Designing a nanobody against ribonuclease VapC

The target is the bacterial ribonuclease VapC: MIVDTSAIMAILLDEPERPSFVAMLAQTTLPRISAGSWIELAAVQGRGNRDFRHALERLVTEFGLRVEPVSTEQARIGAEAYRTYGQGSGHRARLNFGDCFAYALARESAEPLLFKGDDFGHTDVRAA

The starting nanobody, numbered sequentially along its chain, is: QVQLVETGGGSVQAGDSLTLSCAASERTDSLIVMGWYRQVPGKEREPVAALITEDGKENYADSVEGRFTISRDNAKNTMYLRMSSLKPEDTAVYYCAAVYDISGGLLGLYWGQGTQVTVSS

The two are predicted to dock like this:
């Protein structure tokens, strides 16, 4: 199972999806996140007065979340995904730059993606 | 610190029923998820069933759906796995697991010691 930035943020911000996403992480032997999505986590953090770095580190160690490098093949997949599903493509998915890293890892590995919201649901990625 | 204690394991015949119990030692109000896992020697631990405490949503592995039922007794701080129509393939060590919301938004994952279930043909 591949994990998008949006799913991690839902857990860290205690959004309504938190219990179901935690359950899915607990039931997964090897959950993985793209290094691109990992950097995006830093960019989108900064809401509230909580230090998410400690909570994120704990989540990684408790659930065995693995950060995966972005390969050349993932870069090709992600670039094509942006052309097909990206903002300005006319596609209803309307993926942003950060989404393409999670998409690319999920497609390269042929694994389902855990995410919040509707964008990836309009692509050919399997939802977790 | 949370302690989980599994009970109710044993040896049964194919087609029999068995109920596993998991007693948690601490506060139920911070418990997010409880679940059952199983492990056959030489294989990876696999999920069996899970219960989300907030809304009571239940999840099952495909191999046990329709045969196993997860439930919770909040008053006793105990989770159950009712296993019916047991098969030899259900033979494993069964583990209880729980995820707690630790103050400050941190999560804690806790495991029991496991209980053996053996199903003879």
């Amino acid at each position: 199972m591949i994990v998008d930035t949006s799913a991690i943020m839902a857990i860290l911000l205690d959004e309504p999806e938190r219990p179901s996403f935690v359950a899915m992480l607990a039931q997964t032997t090897l959950p993985r996140i793209s290094a691109g999505s990992w950097i995006e986590l830093a960019a989108v953090q900064g809401r509230g007065n909580r230090d998410f770095r400690h909570a994120l580190e704990r989540l990684v160690t408790e659930f065995g979340l693995r950060v995966e490098p972005v390969s050349t093949e993932q870069a090709r997949i992600g670039a094509e995904a942006y052309r097909t599903y990206g903002q300005g493509s006319g596609h209803r998915a309307r993926l942003n730059f950060g989404d393409c890293f999670a998409y690319a890892l999920a497609r390269e590995s042929a694994e389902p993606l855990l995410f919040k919201g509707d964008d990836f649901g309009h692509t050919d990625v399997r939802a977790a | 610190q949370v302690q989980l204690v599994e009970t109710g394991g044993g040896s049964v015949q194919a087609g029999d029923s068995l109920t596993l119990s998991c007693a948690a030692s601490e506060r139920t109000d911070s418990l997010i998820v409880m679940g059952w896992y199983r492990q056959v020697p030489g294989k990876e631990r696999e999920p069996v069933a899970a219960l989300i405490t907030e809304d009571g949503k239940e999840n099952y592995a495909d191999s046990v759906e329709g045969r196993f039922t997860i439930s919770r007794d909040n008053a006793k701080n105990t989770m159950y796995l009712r296993m019916s129509s047991l098969k030899p393939e259900d033979t494993a060590v069964y583990y209880c697991a729980a995820v707690y919301d630790i103050s400050g938004g941190l999560l804690g994952l806790y495991w029991g010691q496991g209980t053996q279930v053996t199903v003879s043909s």

All structures and binding outcomes described here are computed predictions, and none has been measured.

Trial 1. The substitution I52->A shortens a CDR2 isoleucine that rests against the target's P19, S20 and A23. Predicted affinity falls far below that of the starting design. The variant cannot be placed reliably, so its contacts are unknown, but alanine probably covers too little of this stretch of helix.

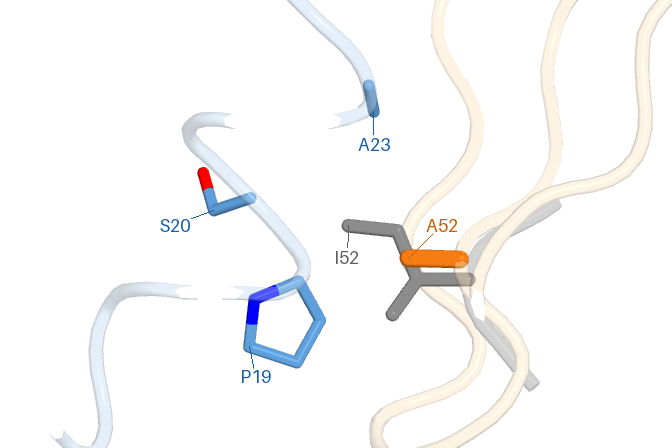
I52->A beside target P19, S20 and A23, with the old side chain in gray, the new one in orange and target residues in blue. Throughout, dashed lines are the polar contacts of just the one model drawn; the text counts only contacts that most of the models share.

Trial 2. E54->D/G108->L alters two peripheral binder residues: E54 grazes target P19, and G108 grazes target R58 and E62. The pair comes out behind the starting design in the prediction. Both new residues remain marginal. Binder I32 shifts from target P19 to V22, binder L107 loses its backbone hydrogen bond to target R58, and binder D101 nears the like-charged target D14. The loops may have settled less favorably, but neither substitution can be blamed alone.

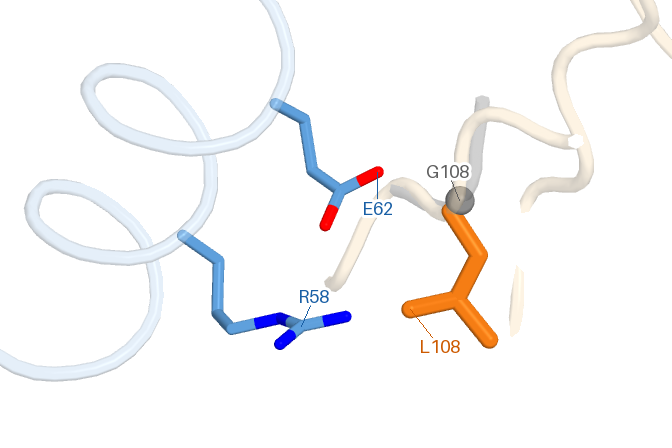
G108->L with target R58 and E62.

Trial 3. V99->I adds a carbon to a CDR3 side chain nestled against target V22 and F63. The result is a predicted loss against the starting design. I99 keeps both partners, but binder L107 and L109 lose their backbone hydrogen bonds to the target, binder Y37 leaves target Q27, and binder D101 again approaches target D14. The site seems snug enough that extra bulk displaces the neighboring loop.

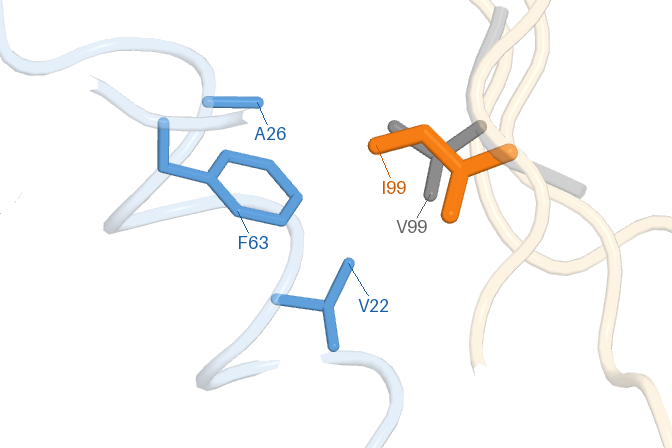
V99->I with target V22, A26 and F63.

Trial 4. D101->E/G108->Y lengthens the acid that forms a salt bridge with target R18 and replaces the glycine near target R58 and E62. Predicted affinity is about unchanged, and the starting design stays. E101 keeps the salt bridge and Y108 lies against target R58, while binder L107 loses its backbone hydrogen bond to that arginine. The new packing may offset the lost bond, or both may matter little.

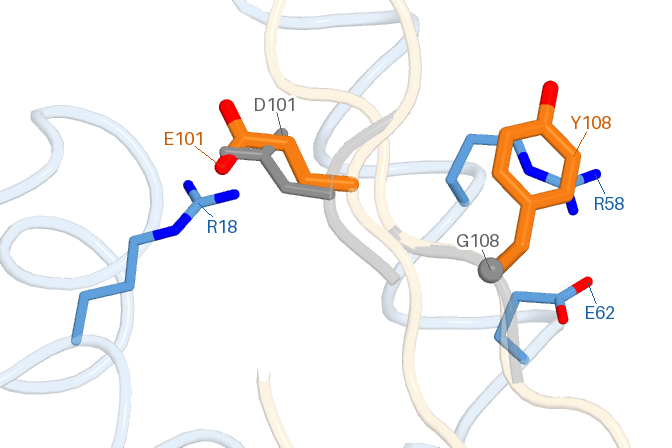
D101->E/G108->Y with target R18, R58 and E62.

Trial 5. L107->W enlarges a CDR3 leucine that contacts target V22 and F63 and makes a backbone hydrogen bond to target R58. The variant scores far below the starting design in the prediction. No dependable binding arrangement emerges. Tryptophan's rigid double ring is probably too large for the space that leucine occupies between the target's helices.

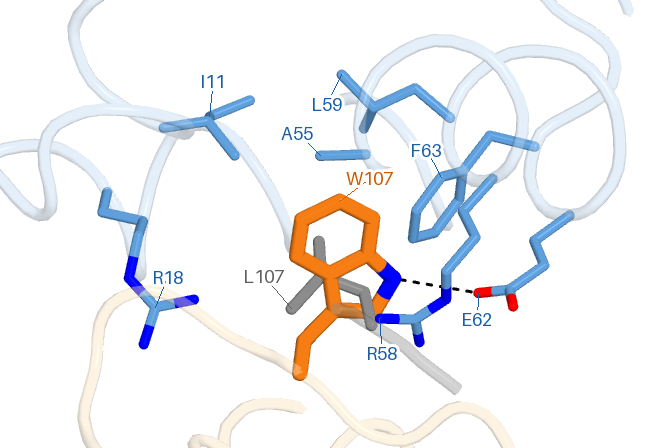
L107->W among target I11, R18, A55, R58, L59, E62 and F63.

Trial 6. I52->W puts a large aromatic residue where isoleucine meets target P19, S20 and A23. The predicted loss relative to the starting design is large. The geometry of the complex is uncertain, though crowding against the helix is a plausible cause. Taken with the alanine result, this suggests that being nonpolar is not enough here and that shape matters.

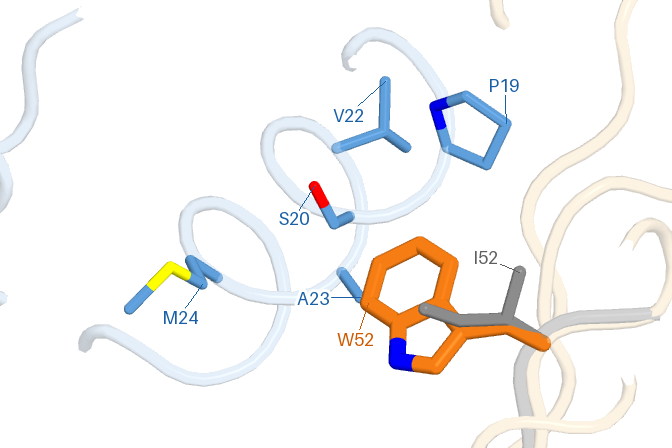
I52->W laid onto the earlier design's pose, with target P19, S20, V22, A23 and M24.

Trial 7. D101->Y/L109->K replaces the salt-bridge partner of target R18, along with a leucine that holds target E62 through packing and a backbone hydrogen bond. Predicted affinity falls steeply from that of the starting design. Lysine might be expected to pair with the glutamate, but there is no trustworthy structure to show it. Removing the acid, removing the leucine or both could be responsible.

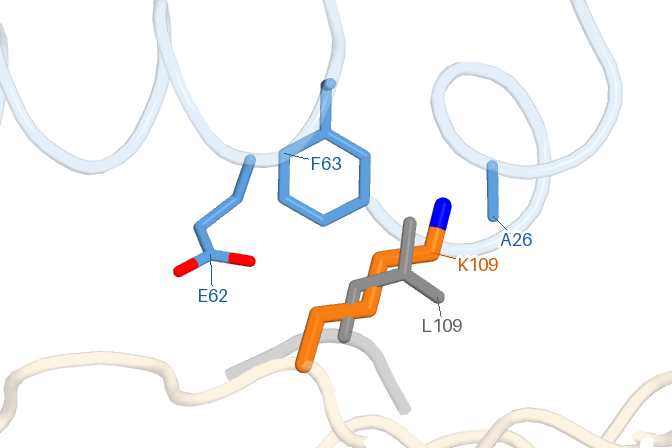
L109->K with target A26, E62 and F63.

Trial 8. V33->F places an aromatic ring in CDR1, where valine touches target A23. Predicted affinity rises, and this variant becomes the best design so far. F33 keeps the contact with A23 and also reaches target A26 and Q27. Alanines leave a helix face relatively flat and open, so the ring probably covers surface that valine is too short to reach.

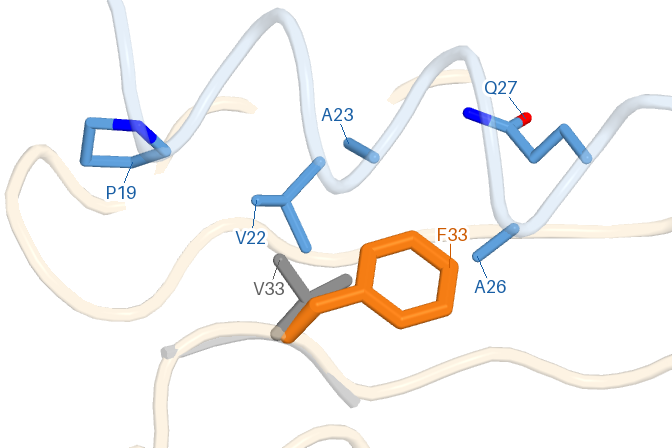
V33->F with target P19, V22, A23, A26 and Q27.

Trial 9. With F33 carried forward, L109->I reshapes a residue that now leans on target E62 and F63 and makes a backbone hydrogen bond to E62. The variant scores below the best design so far in the prediction. I109 keeps both interactions with E62 but loses F63. Isoleucine branches closer to the backbone than leucine, which likely leaves less bulk where it can meet the target's ring.

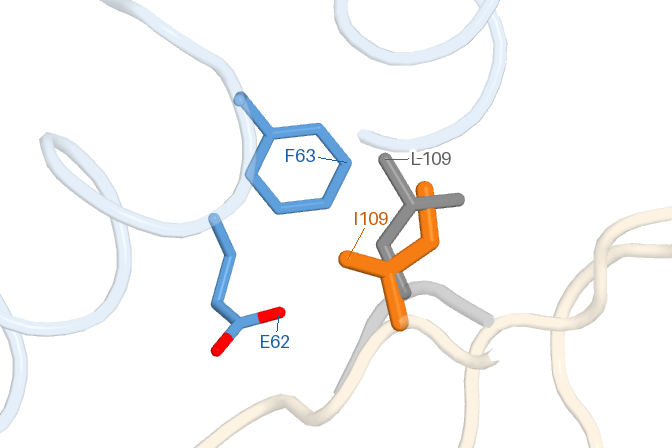
L109->I with target E62 and F63.

Trial 10. I52->K/I102->H replaces the isoleucine covering target P19, S20 and A23, and another that only brushes target R58. The pair comes out behind the best design so far in the prediction. K52 trades its packing for a hydrogen bond to target S20, H102 stays marginal, and binder I32 loses target P19. The polar contact seems a poor exchange for nonpolar coverage, although histidine may share the blame.

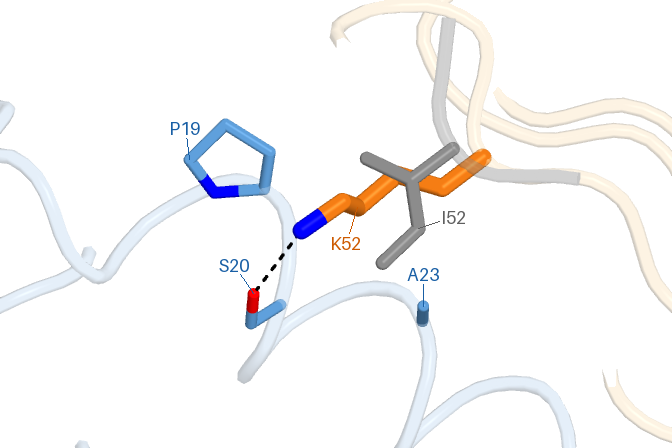
I52->K with target P19, S20 and A23.

Trial 11. I52->G removes the side chain that lies on target P19, S20 and A23. Predicted affinity falls relative to the best design so far. G52 makes no lasting contact, so lost packing is the likely cause. The drop is milder than with alanine, but this design carries F33, which may cushion the loss, so the two are not directly comparable.

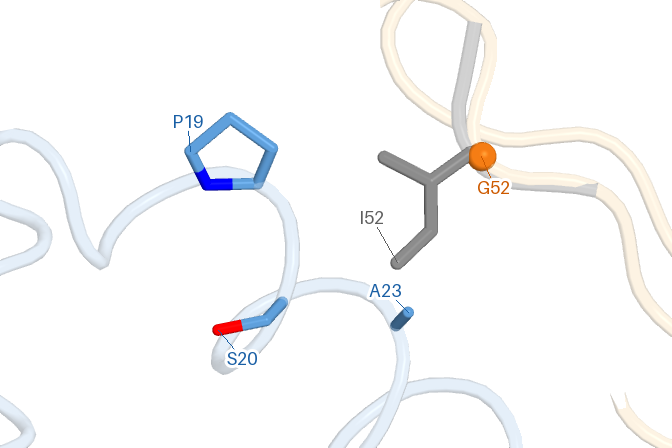
I52->G with target P19, S20 and A23.

Trial 12. T28->S/M34->I changes two CDR1 residues, neither of which touches the target consistently. The result is a predicted gain, and both join F33 in the best design so far. The new residues make no stable contact either, so the contacts do not explain the result. An effect on the loop that presents F33 is possible, but it cannot be assigned to either substitution.

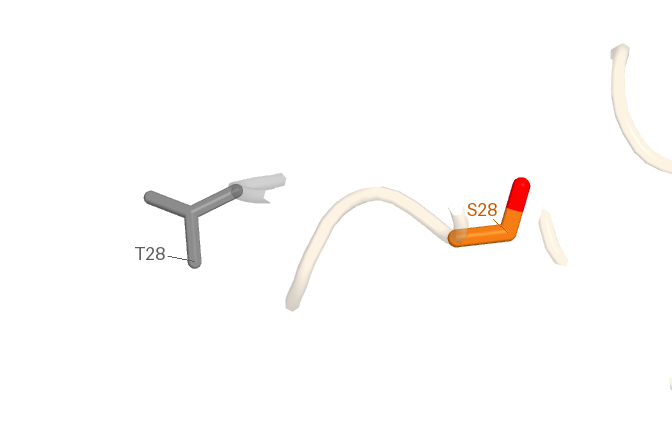
T28->S with the old binder laid onto the new pose and no target residue close enough to draw.

Trial 13. E54->S removes a negative charge from CDR2, where the glutamate only skims target P19. The variant is about level with the best design so far in the prediction and is not kept. S54 is equally peripheral, and binder P47 loses its contact with target Q27. The acid at position 54 appears to contribute little.

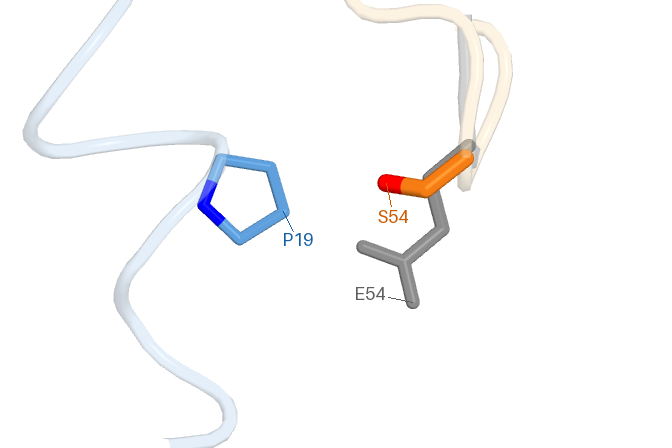
E54->S with target P19.

Trial 14. I102->L exchanges isomers at a CDR3 position in glancing contact with target R58. Predicted affinity holds roughly steady, so the best design so far is unchanged. L102 hardly reaches R58 either, which probably explains the tolerance. Binder D101 moves near target D14 without evident cost, suggesting that this approach alone does not account for the losses in trials 2 and 3.

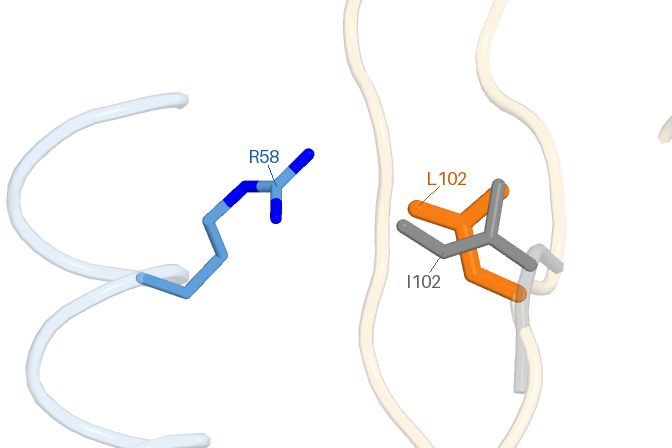
I102->L with target R58.

Trial 15. L107->E introduces a charge where leucine sits against target F63 and makes its backbone hydrogen bond to target R58. The variant comes out far behind the best design so far in the prediction. It has no reliable placement on the target. Despite the nearby target arginines, burying a carboxylate against nonpolar surface is probably too costly, because it must shed its surrounding water.

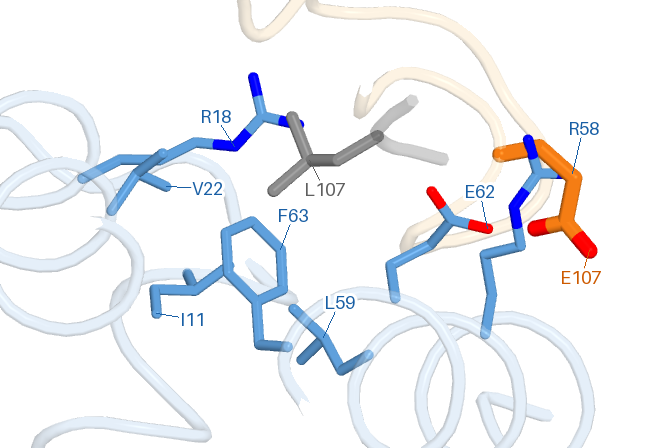
L107->E laid onto the earlier design's pose, with target I11, R18, V22, R58, L59, E62 and F63.

Trial 16. T53->V/I102->W changes a CDR2 threonine with no persistent target contact and the isoleucine at the edge of target R58. Predicted affinity rises over the best design so far, and both substitutions are kept. V53 still has no regular partner and W102 only grazes R58, while binder I32 moves from target P19 to V22. That shift also accompanies the loss in trial 2, so the contacts offer no clear explanation, and neither substitution can take sole credit.

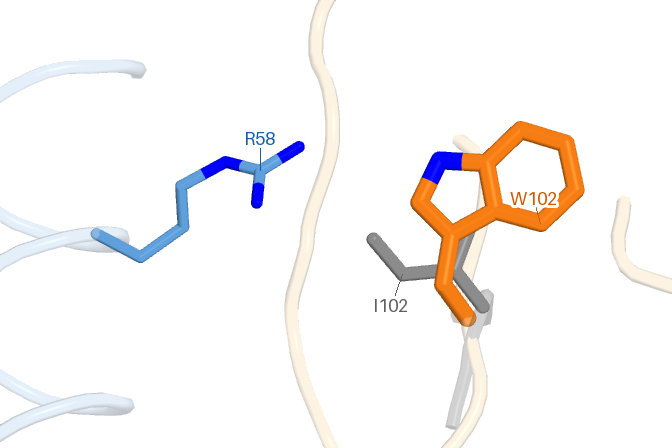
I102->W with target R58.

The best design overall comes from trial 16 and carries T28->S/V33->F/M34->I/T53->V/I102->W. Its predicted affinity is far above that of the starting design, and its interface is modelled with confidence.

Its sequence is: QVQLVETGGGSVQAGDSLTLSCAASERSDSLIFIGWYRQVPGKEREPVAALIVEDGKENYADSVEGRFTISRDNAKNTMYLRMSSLKPEDTAVYYCAAVYDWSGGLLGLYWGQGTQVTVSS

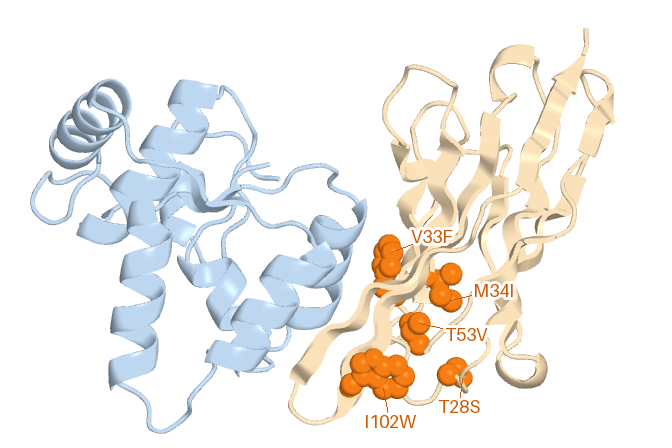
The whole final complex, with the target in pale blue, the binder in pale orange and the side chains that differ from the start as orange spheres.

The predictions favor a binder that covers two helical stretches of VapC with closely fitted nonpolar side chains. In CDR3, binder V99 and L107 meet target V22 and F63, while binder L109 meets target E62 and F63. Valine is preferred at 99 and leucine at 107 and 109. Along the target's S20 to Q27, the favored binder residues are isoleucine at 52 and phenylalanine at 33, the latter being the only substitution to give a predicted gain by itself.

Polar contacts surround this core. Binder position 101 forms a salt bridge with target R18 as either aspartate or glutamate. Binder G105, L107 and L109 make backbone hydrogen bonds to target R18, R58 and E62, respectively, and binder Y37 bonds to the backbone of target A26.

The predictions disfavor shrinking or greatly enlarging binder I52, putting tryptophan or an acid at 107, and even using isoleucine at 99 or 109. Lysine at 52 or 109 and tyrosine at 101 are also suspect, though each appears only alongside another substitution. Binder positions 54 and 102 are more forgiving, and the paired predicted gains at 28/34 and 53/102 suggest that residues with little or no target contact are worth varying while the core is preserved.